A phenylalanine on one of the target's helices lies against two helices of the starting binder, amid other hydrophobic side chains and close to the acidic end of the target chain. The target is an RGS domain-containing protein from Rhabditida, possibly just one domain of it, and the binder is a helical minibinder of 65 residues.

Target: MENDQFPRFRRSELYLNFLEKLLPRSYAERWTTSFEALLGNHVGRHHFRLFLRGIHAEENLRFWEAVVEFRGMKNKSAAQLTAGKSCLNTFLAEGANNEVFLPFGVRQVIERKIQEKDVDITLFDEAIKHVEQAGD

Starting binder: MSLREELMKVAEELMEEAEKSPDLMPLVYASIKAAEILLGGNEEKVRRAIKALKKMLEELRERNQ

Predicted structure:
């Protein structure tokens, strides 16, 4: 739990006050309290991507974006299975150009479900938690 | 000092400097959060992220002179 509240609270308040001049306060508050809201905001995602690209670590963001697209497909459809295979090969396969670091057990479950054609919108839920939790 | 502690230290200094240049706060905050998502993974990428944040801090301090 984040219990160092006075320094973090004061910095968050200063940041939120600054953002009120650039963004509606409701967006700014969502942005600072939710990793998903930060990436859903064009300004936040732009700066996030530029930083990661500059240090050659953009794969986590690209993986997050691919999962969002995957979840937007019809649940348990053939298209969703195809997209799941593509996402696995692009980001999670050993030696992939955009390989995202995950514990072996997380990747293995995804591989098994794809092999068994047991694919639905929850396929990457555990993997995406690792990406999002690091940012929280 | 762990990589996590080193990241938190530079992040705190960045936030303090960004208060003096509020137009750069979105850049600073998004950059800090981007570095935070690398924790627990590839240590070399974490070190590159910390190095980039330290460079950003130097640039902010020069701007704020």
């Amino acid at each position: 739990m984040e219990n160092d509240q006075f320094p973090r609270f004061r910095r968050s308040e200063l940041y939120l006050n600054f953002l009120e001049k650039l963004l509606p306060r409701s967006y700014a508050e969502r942005w600072t309290t939710s990793f998903e809201a930060l990436l859903g905001n064009h300004v936040g995602r732009h700066h996030f991507r530029l930083f990661l690209r500059g240090i050659h670590a953009e794969e986590n963001l690209r993986f997050w974006e691919a999962v969002v697209e995957f979840r937007g497909m019809k649940n348990k459809s053939a298209a969703q299975l195809t997209a799941g295979k593509s996402c696995l090969n692009t980001f999670l396969a050993e030696g992939a150009n955009n390989e995202v670091f995950l514990p072996f057990g997380v990747r293995q479950v995804i591989e098994r479900k794809i092999q068994e054609k047991d694919v639905d919108i929850t396929l990457f839920d555990e993997a995406i938690k690792h990406v999002e939790q690091a940012g929280d | 000092m762990s990589l996590r502690e080193e990241l938190m230290k530079v992040a705190e200094e960045l936030m303090e400097e960004a208060e003096k240049s509020p137009d750069l706060m979105p850049l600073v905050y998004a950059s800090i959060k981007a570095a935070e998502i690398l924790l627990g993974g590839n240590e070399e990428k974490v070190r590159r992220a910390i190095k980039a944040l330290k460079k950003m801090l130097e640039e902010l301090r020069e701007r704020n002179q």

Every structure and outcome here is a computed prediction, untested by experiment. Each design mutates the incumbent, the best binder so far, and its mutations carry forward only if it becomes the new incumbent.

## Design 1

Are p.Met25Leu and p.Leu53Tyr tolerated without loss of affinity?

Prediction: No, much affinity is lost. In the starting binder, Met25 on helix 2 rests against target Tyr15, and Leu53 on helix 3 against target Phe51. The variant cannot be placed reliably. Branched leucine or bulky tyrosine may fit poorly, but we cannot tell which matters.

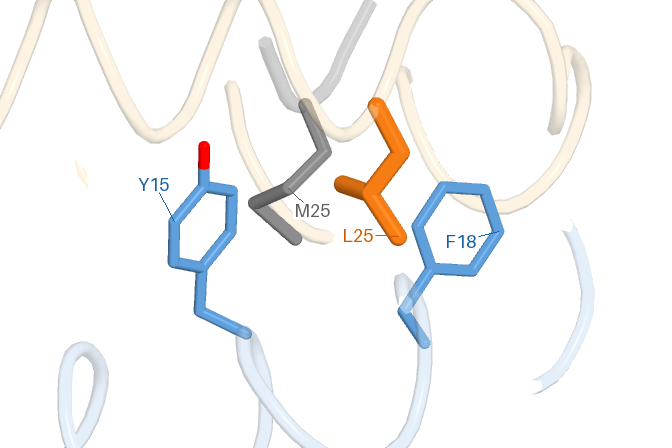
The p.Met25Leu site with target Tyr15 and Phe18, showing the old side chain in gray, the new in orange and target residues in blue. Only one of the repeated predictions is pictured each time, with dashes for its possible hydrogen bonds; the discussion ignores those that don't recur across predictions.

## Design 2

Would a variant with p.Leu27Glu and p.Tyr29Phe outcompete the incumbent?

Prediction: Yes, plausibly it would. On helix 2, Glu27 lies against target His47 as leucine did, and a carboxylate may suit that polar ring. Tyr29 touched target Tyr15 and hydrogen-bonded to the Thr32 backbone, whereas Phe29, lacking the hydroxyl, finds no lasting partner. The binder repositions, and its Lys33 loses a hydrogen bond to the target's Gly135 backbone. These contacts do not explain the gain. Both mutations carry forward.

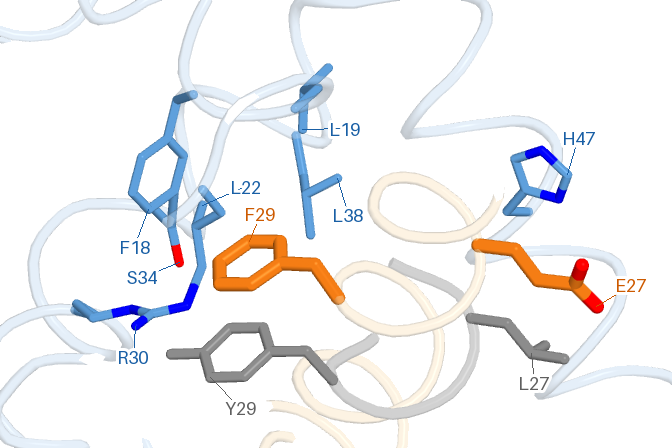
The p.Tyr29Phe and p.Leu27Glu sites, with target residues including Phe18, Leu38 and His47.

## Design 3

Does a variant with p.Met8Ile and p.Leu39Asn hold the target more tightly?

Prediction: Seemingly not; its grip loosens. Met8 on helix 1 has no regular partner, and isoleucine only grazes target Gln5. In the loop after helix 2, Leu39 brushes target Gly135, while the polar Asn39 brushes Ala134. The binder moves, but such faint contacts offer no clear cause.

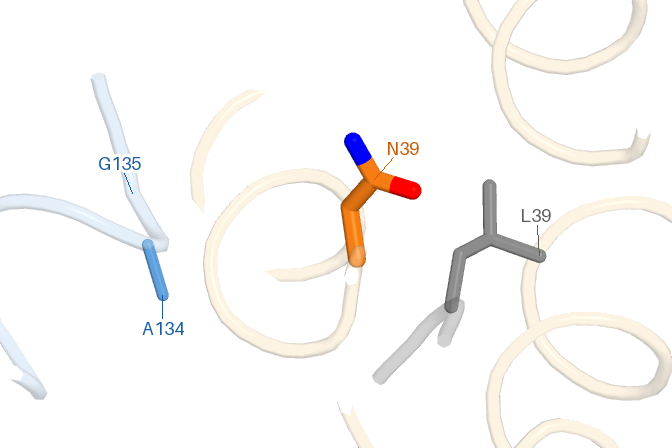
The p.Leu39Asn site with target Ala134 and Gly135.

## Design 4

Does p.Lys33Arg undermine what the incumbent already does well?

Prediction: No, it keeps pace. Lys33 on helix 2 lies along target Phe35, Leu38 and Phe48. Arginine keeps Phe35 and Leu38, hydrogen-bonds to the backbone of Trp31, Thr32 and Glu132, and forms a salt bridge with Asp136. Perhaps the cost of taking its charged group out of water offsets these bonds. The incumbent keeps lysine.

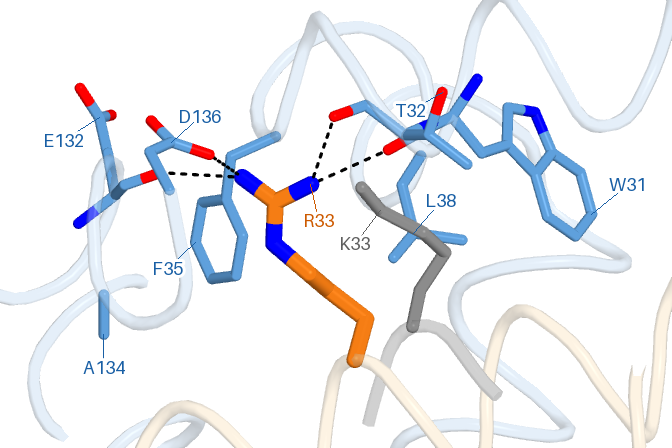
The p.Lys33Arg site, with target residues including Trp31, Thr32, Glu132 and Asp136.

## Design 5

What happens to binding with p.Leu7Phe and p.Glu27Asp?

Prediction: It likely falls sharply. Position 7 on helix 1 stays clear of the target with either residue, and Asp27 still meets target His47, although the binder settles differently. The contacts leave the loss unexplained. Aspartate is shorter and less favorable in helices than glutamate, and phenylalanine might disturb the binder's own packing.

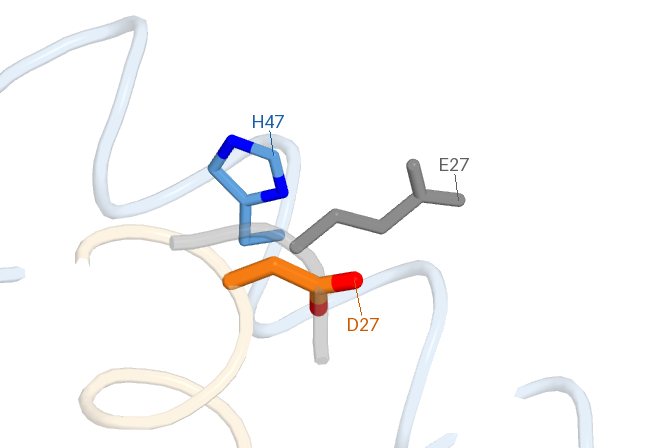
The p.Glu27Asp site with target His47.

## Design 6

Is a variant with p.Lys33Arg and p.Ala34Leu worse at binding than the incumbent?

Prediction: Yes, far worse. Ala34 on helix 2 nestles against target Phe48, Phe51 and Leu52, and the variant finds no convincing arrangement on the target. Since Arg33 alone is neutral in this same incumbent, suspicion falls on Leu34, probably too large for the space.

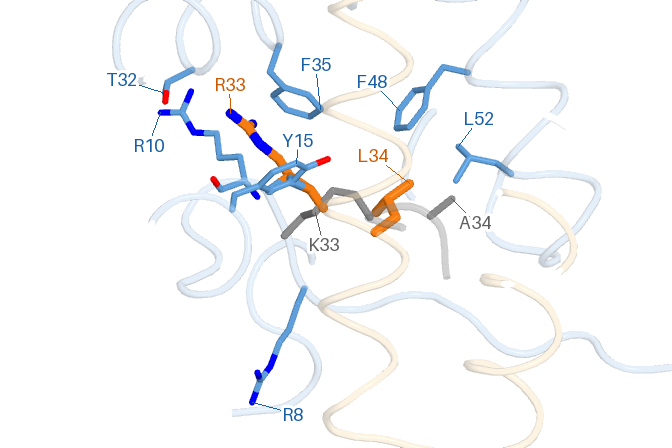
The p.Lys33Arg and p.Ala34Leu sites, with target residues including Phe35, Phe48 and Leu52.

## Design 7

Are p.Ala34Leu and p.Leu39Phe tolerated without loss of affinity?

Prediction: No, affinity drops steeply. Leucine again replaces the methyl group facing target Phe48, Phe51 and Leu52, while a ring enters the binder's loop beside target Gly135. No dependable complex emerges. Crowding at position 34 would account for both Leu34 designs, though Phe39 may contribute here.

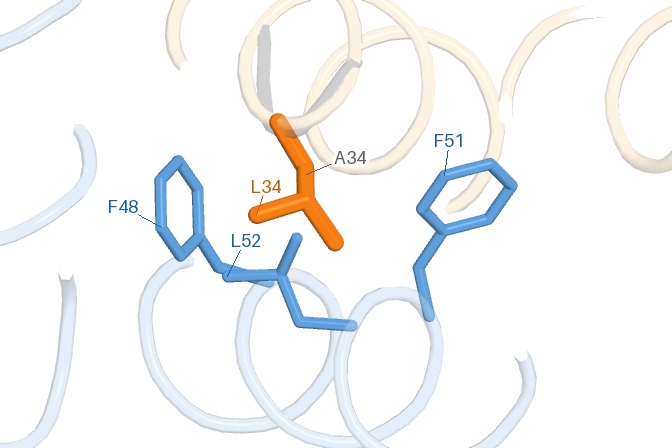
The p.Ala34Leu variant laid onto the earlier design's pose, with target Phe48, Phe51 and Leu52.

## Design 8

Would the p.Ser31Tyr variant outcompete the incumbent?

Prediction: No, plausibly it would lose by a wide margin. Ser31 on helix 2 sits against target Phe51. Tyrosine touches both Phe51 and His47, but the binder is displaced. An aromatic neighbor for these rings sounds attractive, yet a small residue apparently lets the helix seat better.

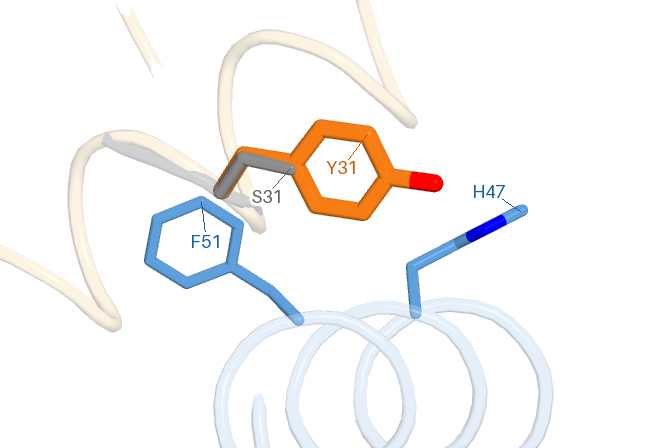
The p.Ser31Tyr site with target His47 and Phe51, the old binder laid onto the new pose.

## Design 9

Does the p.Glu36Arg variant hold the target more tightly?

Prediction: Seemingly yes. Glu36 on helix 2 only skims target Ala134 and Gly135, near the acidic end of the chain. Arginine lies against Gly135 and Asp136 and hydrogen-bonds to their backbone, while binder Lys33 regains its bond to Gly135. A positive hydrogen-bond donor probably suits this region better than a negative carboxylate. Arg36 joins the incumbent.

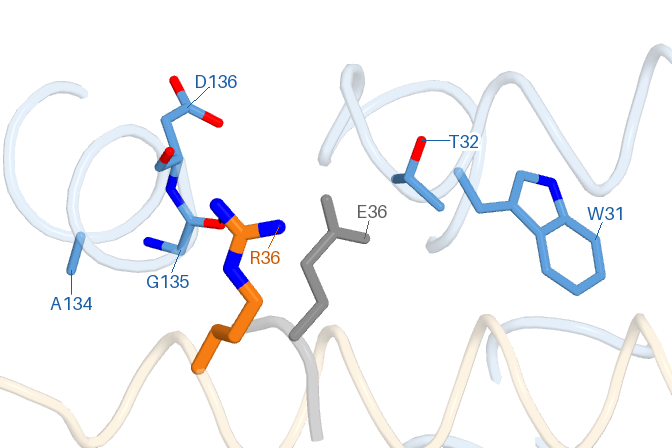
The p.Glu36Arg site, with target residues including Ala134, Gly135 and Asp136.

## Design 10

Do p.Ile37Met and p.Ala49Phe undermine what the incumbent does well?

Prediction: Yes, severely. Ile37 on helix 2 fits against target Phe35, Phe48 and Asn60, and Ala49 on helix 3 against Phe51. The variant's placement is too uncertain to read. Flexible methionine may fill isoleucine's space poorly, or phenylalanine may collide with the target's ring.

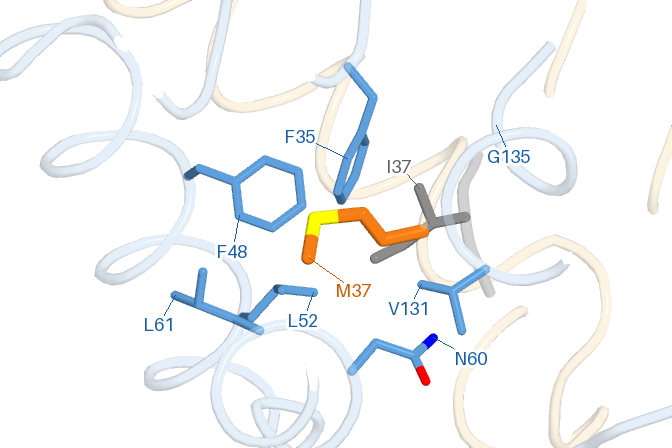
The p.Ile37Met variant laid onto the earlier design's pose, with target residues including Phe35, Phe48 and Asn60.

## Design 11

What happens to binding with p.Ser31Tyr and p.Leu53Asp?

Prediction: It likely plummets. Ser31 and Leu53 approach target Phe51 from different helices, and with both replaced, no credible docking remains. Tyr31 is already costly alone, so we cannot judge the share of Asp53, although a carboxylate is an unlikely substitute for leucine beside a nonpolar ring.

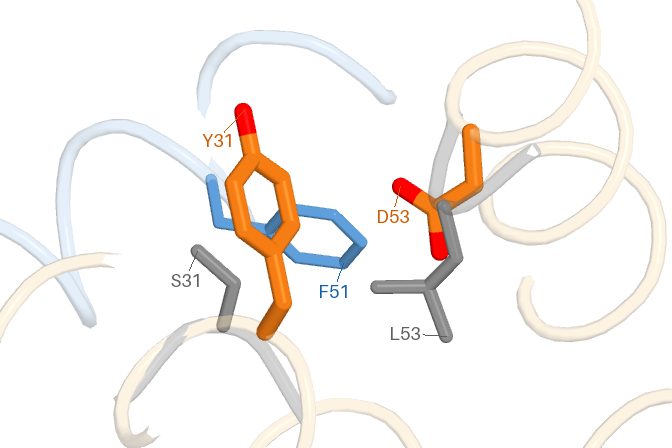
The p.Ser31Tyr and p.Leu53Asp variant laid onto the earlier design's pose, with target Phe51.

## Design 12

Is a variant with p.Ala35Ile and p.Met56Leu worse at binding than the incumbent?

Prediction: Yes, much worse. Ala35 on helix 2 abuts target Phe51, which Met56 on helix 3 touches only lightly. The model cannot position the variant with confidence. Both newcomers are hydrophobic but branched, so shape is a plausible problem at either position.

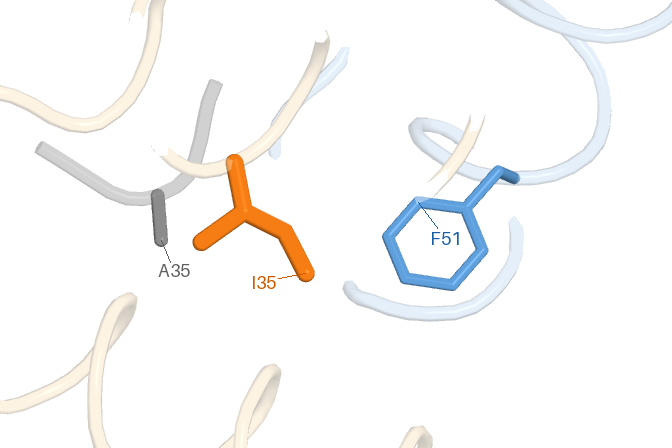
The p.Ala35Ile site with target Phe51.

## Design 13

Are p.Lys33Arg and p.Met56Lys tolerated without loss of affinity?

Prediction: Yes, and affinity even improves. Arg33 keeps lysine's contact with target Leu38 and its salt bridge to Asp136, loses Phe35, and hydrogen-bonds to the backbone of Glu132 instead of Gly135. Lys56 leans more fully on target Phe51 than methionine did; its long, positively tipped chain may suit an aromatic ring. Binder Glu19 gains a salt bridge with target Arg25, and binder Arg36 trades its backbone bond to Asp136 for a salt bridge.

Arg33 was neutral before Arg36 arrived, but this background differs, so neither mutation earns sole credit. Both are kept.

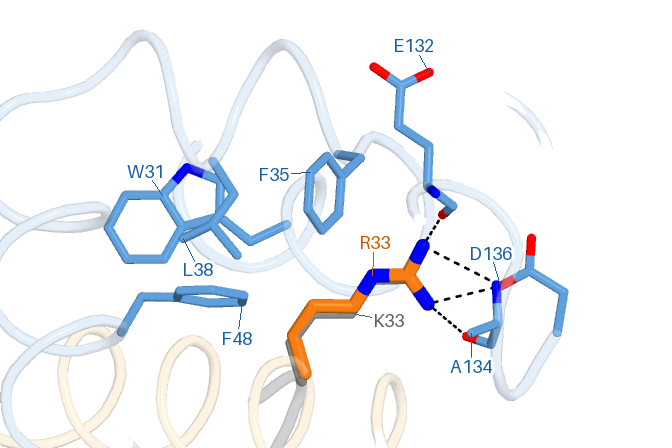
The p.Lys33Arg site, with target residues including Leu38, Glu132 and Asp136.

## Design 14

Would a variant with p.Met15Leu and p.Ala34Gly outcompete the incumbent?

Prediction: Yes, it plausibly would. Position 15 on helix 1 remains off the interface. Without alanine's methyl group, Gly34 makes only slight contact with target Phe48, Phe51 and Leu52. However, binder Ala30 now reaches Phe48, and Arg33 gains a hydrogen bond to the target's Thr32 backbone. Glycine may let helix 2 settle closer, consistent with the Leu34 results, though Leu15 could help within the binder. This becomes the incumbent.

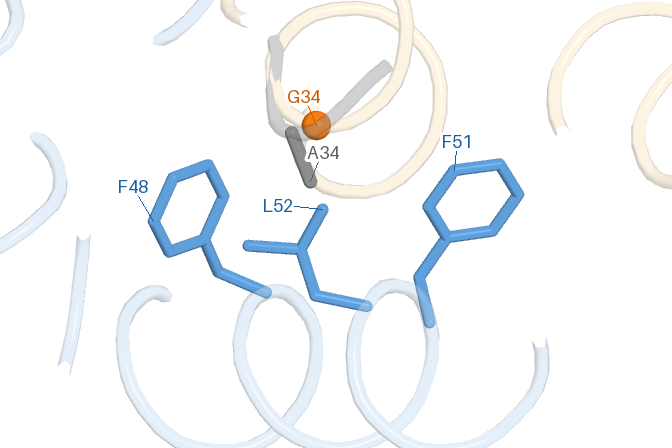
The p.Ala34Gly site with target Phe48, Phe51 and Leu52.

## Design 15

Does the p.Arg36Leu variant hold the target more tightly?

Prediction: Seemingly not; its grip loosens greatly. Arg36 hydrogen-bonds to the target's Gly135 backbone and pairs with Asp136, whereas leucine can do neither and merely grazes Thr32. Binder Arg33 also loses its Asp136 salt bridge. New contacts, including binder Phe29 with target Arg25, do not compensate. As with glutamate, the missing positive donor is the likely weakness.

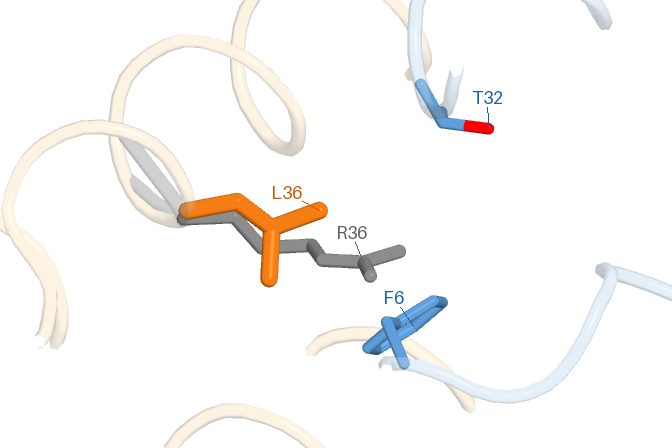
The p.Arg36Leu site with target Phe6 and Thr32, the old binder laid onto the new pose.

## Design 16

Do p.Phe29Ala and p.Leu53Lys undermine what the incumbent does well?

Prediction: Yes, badly. By now, binder Phe29 covers target Ala28, Glu29 and Thr32, a surface alanine is probably too short to span. Lysine puts a charge where Leu53 meets target Phe51. No trustworthy binding geometry results, and either mutation could be responsible.

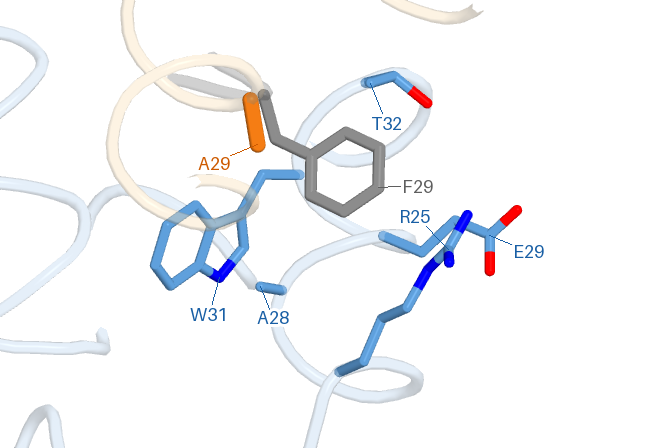
The p.Phe29Ala variant laid onto the earlier design's pose, with target residues including Ala28, Glu29 and Thr32.

## Design 17

What happens to binding with p.Pro26Met and p.Phe29Leu?

Prediction: It likely goes down. Early in helix 2, Met26 keeps proline's target partners, Glu20, Leu23, Ala28 and Trp31. Leu29 retains target Ala28 and Glu29 but loses Thr32. The cause may be reduced coverage without the aromatic ring, or the loss of proline's rigidity.

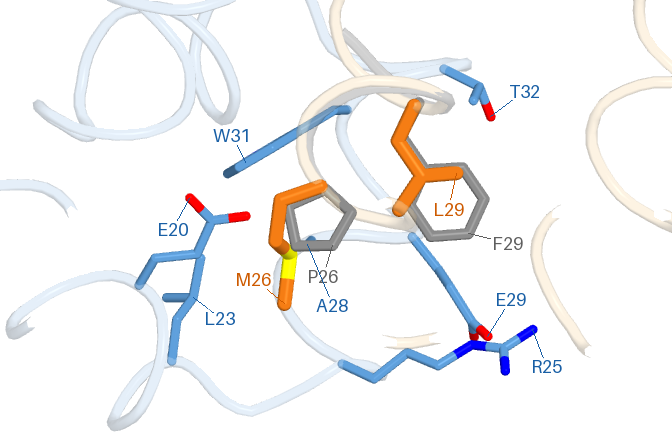
The p.Pro26Met and p.Phe29Leu sites, with target residues including Leu23, Ala28, Trp31 and Thr32.

## Design 18

Is the p.Ala30Val variant worse at binding than the incumbent?

Prediction: Yes, considerably worse. Ala30 on helix 2 tucks against target Trp31, His47 and Phe48. Valine keeps these and adds target Leu38, and the binder's arginines gain contacts too. However, binder Met25 loses target Arg25, and Pro26 loses Leu23 and Ala28. The extra bulk may lever the start of the helix away.

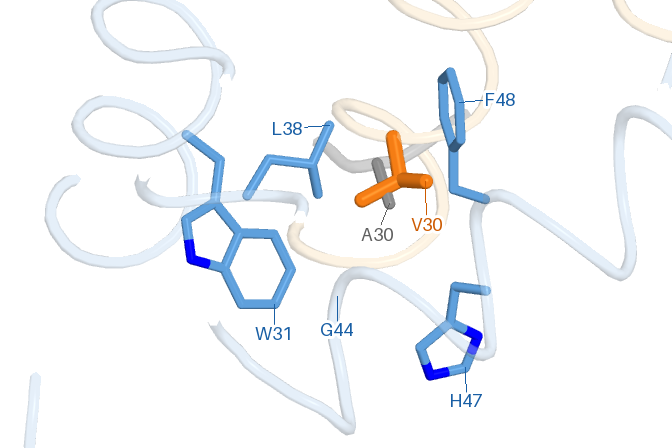
The p.Ala30Val site, with target residues including Trp31, Leu38, His47 and Phe48.

## Design 19

Are p.Ala30Leu and p.Arg36Ser tolerated without loss of affinity?

Prediction: No, the loss is large. Leucine adds bulk facing target Trp31, His47 and Phe48, while serine lacks the reach and charge that link Arg36 to Gly135 and Asp136. The variant has no well-defined place on the target. Earlier single mutations make both changes suspect.

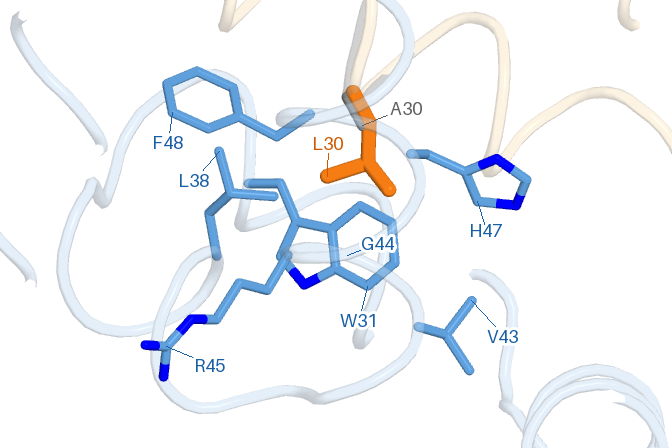
The p.Ala30Leu variant laid onto the earlier design's pose, with target residues including Trp31, His47 and Phe48.

## What does this target want?

The best binder overall is design 14, predicted to bind far better than the start, with a confidently modelled interface. It carries p.Met15Leu, p.Leu27Glu, p.Tyr29Phe, p.Lys33Arg, p.Ala34Gly, p.Glu36Arg and p.Met56Lys.

Final binder: MSLREELMKVAEELLEEAEKSPDLMPEVFASIRGARILLGGNEEKVRRAIKALKKKLEELRERNQ

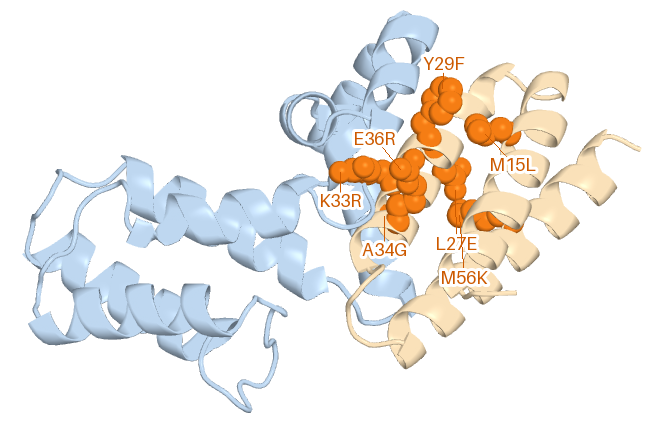
The whole final complex, with the target in pale blue, the binder in pale orange and side chains that differ from the start as orange spheres.

The predictions favor small residues where helix 2 meets the target's rings: Ala30 against Trp31, His47 and Phe48, Ser31 against Phe51, and Gly34 facing Phe48, Phe51 and Leu52. They also favor positive hydrogen-bond donors near target Gly135 and Asp136. Arg36 has the strongest evidence, while Arg33 is neutral alone and improves the prediction only as part of a pair.

Around target Phe51, the favored design keeps binder Ala35, Ala49, Ala52 and Leu53 and adds Lys56. Binder Ile37 supplies hydrophobic contact with target Phe35 and Phe48, and Pro26, Glu27 and Phe29 line the early part of helix 2. At the edges, binder Glu19 and Lys45 pair with target Arg25 and Glu59. Support for these residues is weaker, since none is mutated alone.

Above all, the predictions argue against extra bulk at binder positions 30, 31 and 34, even when it adds contacts, and against an acidic or nonpolar side chain at position 36.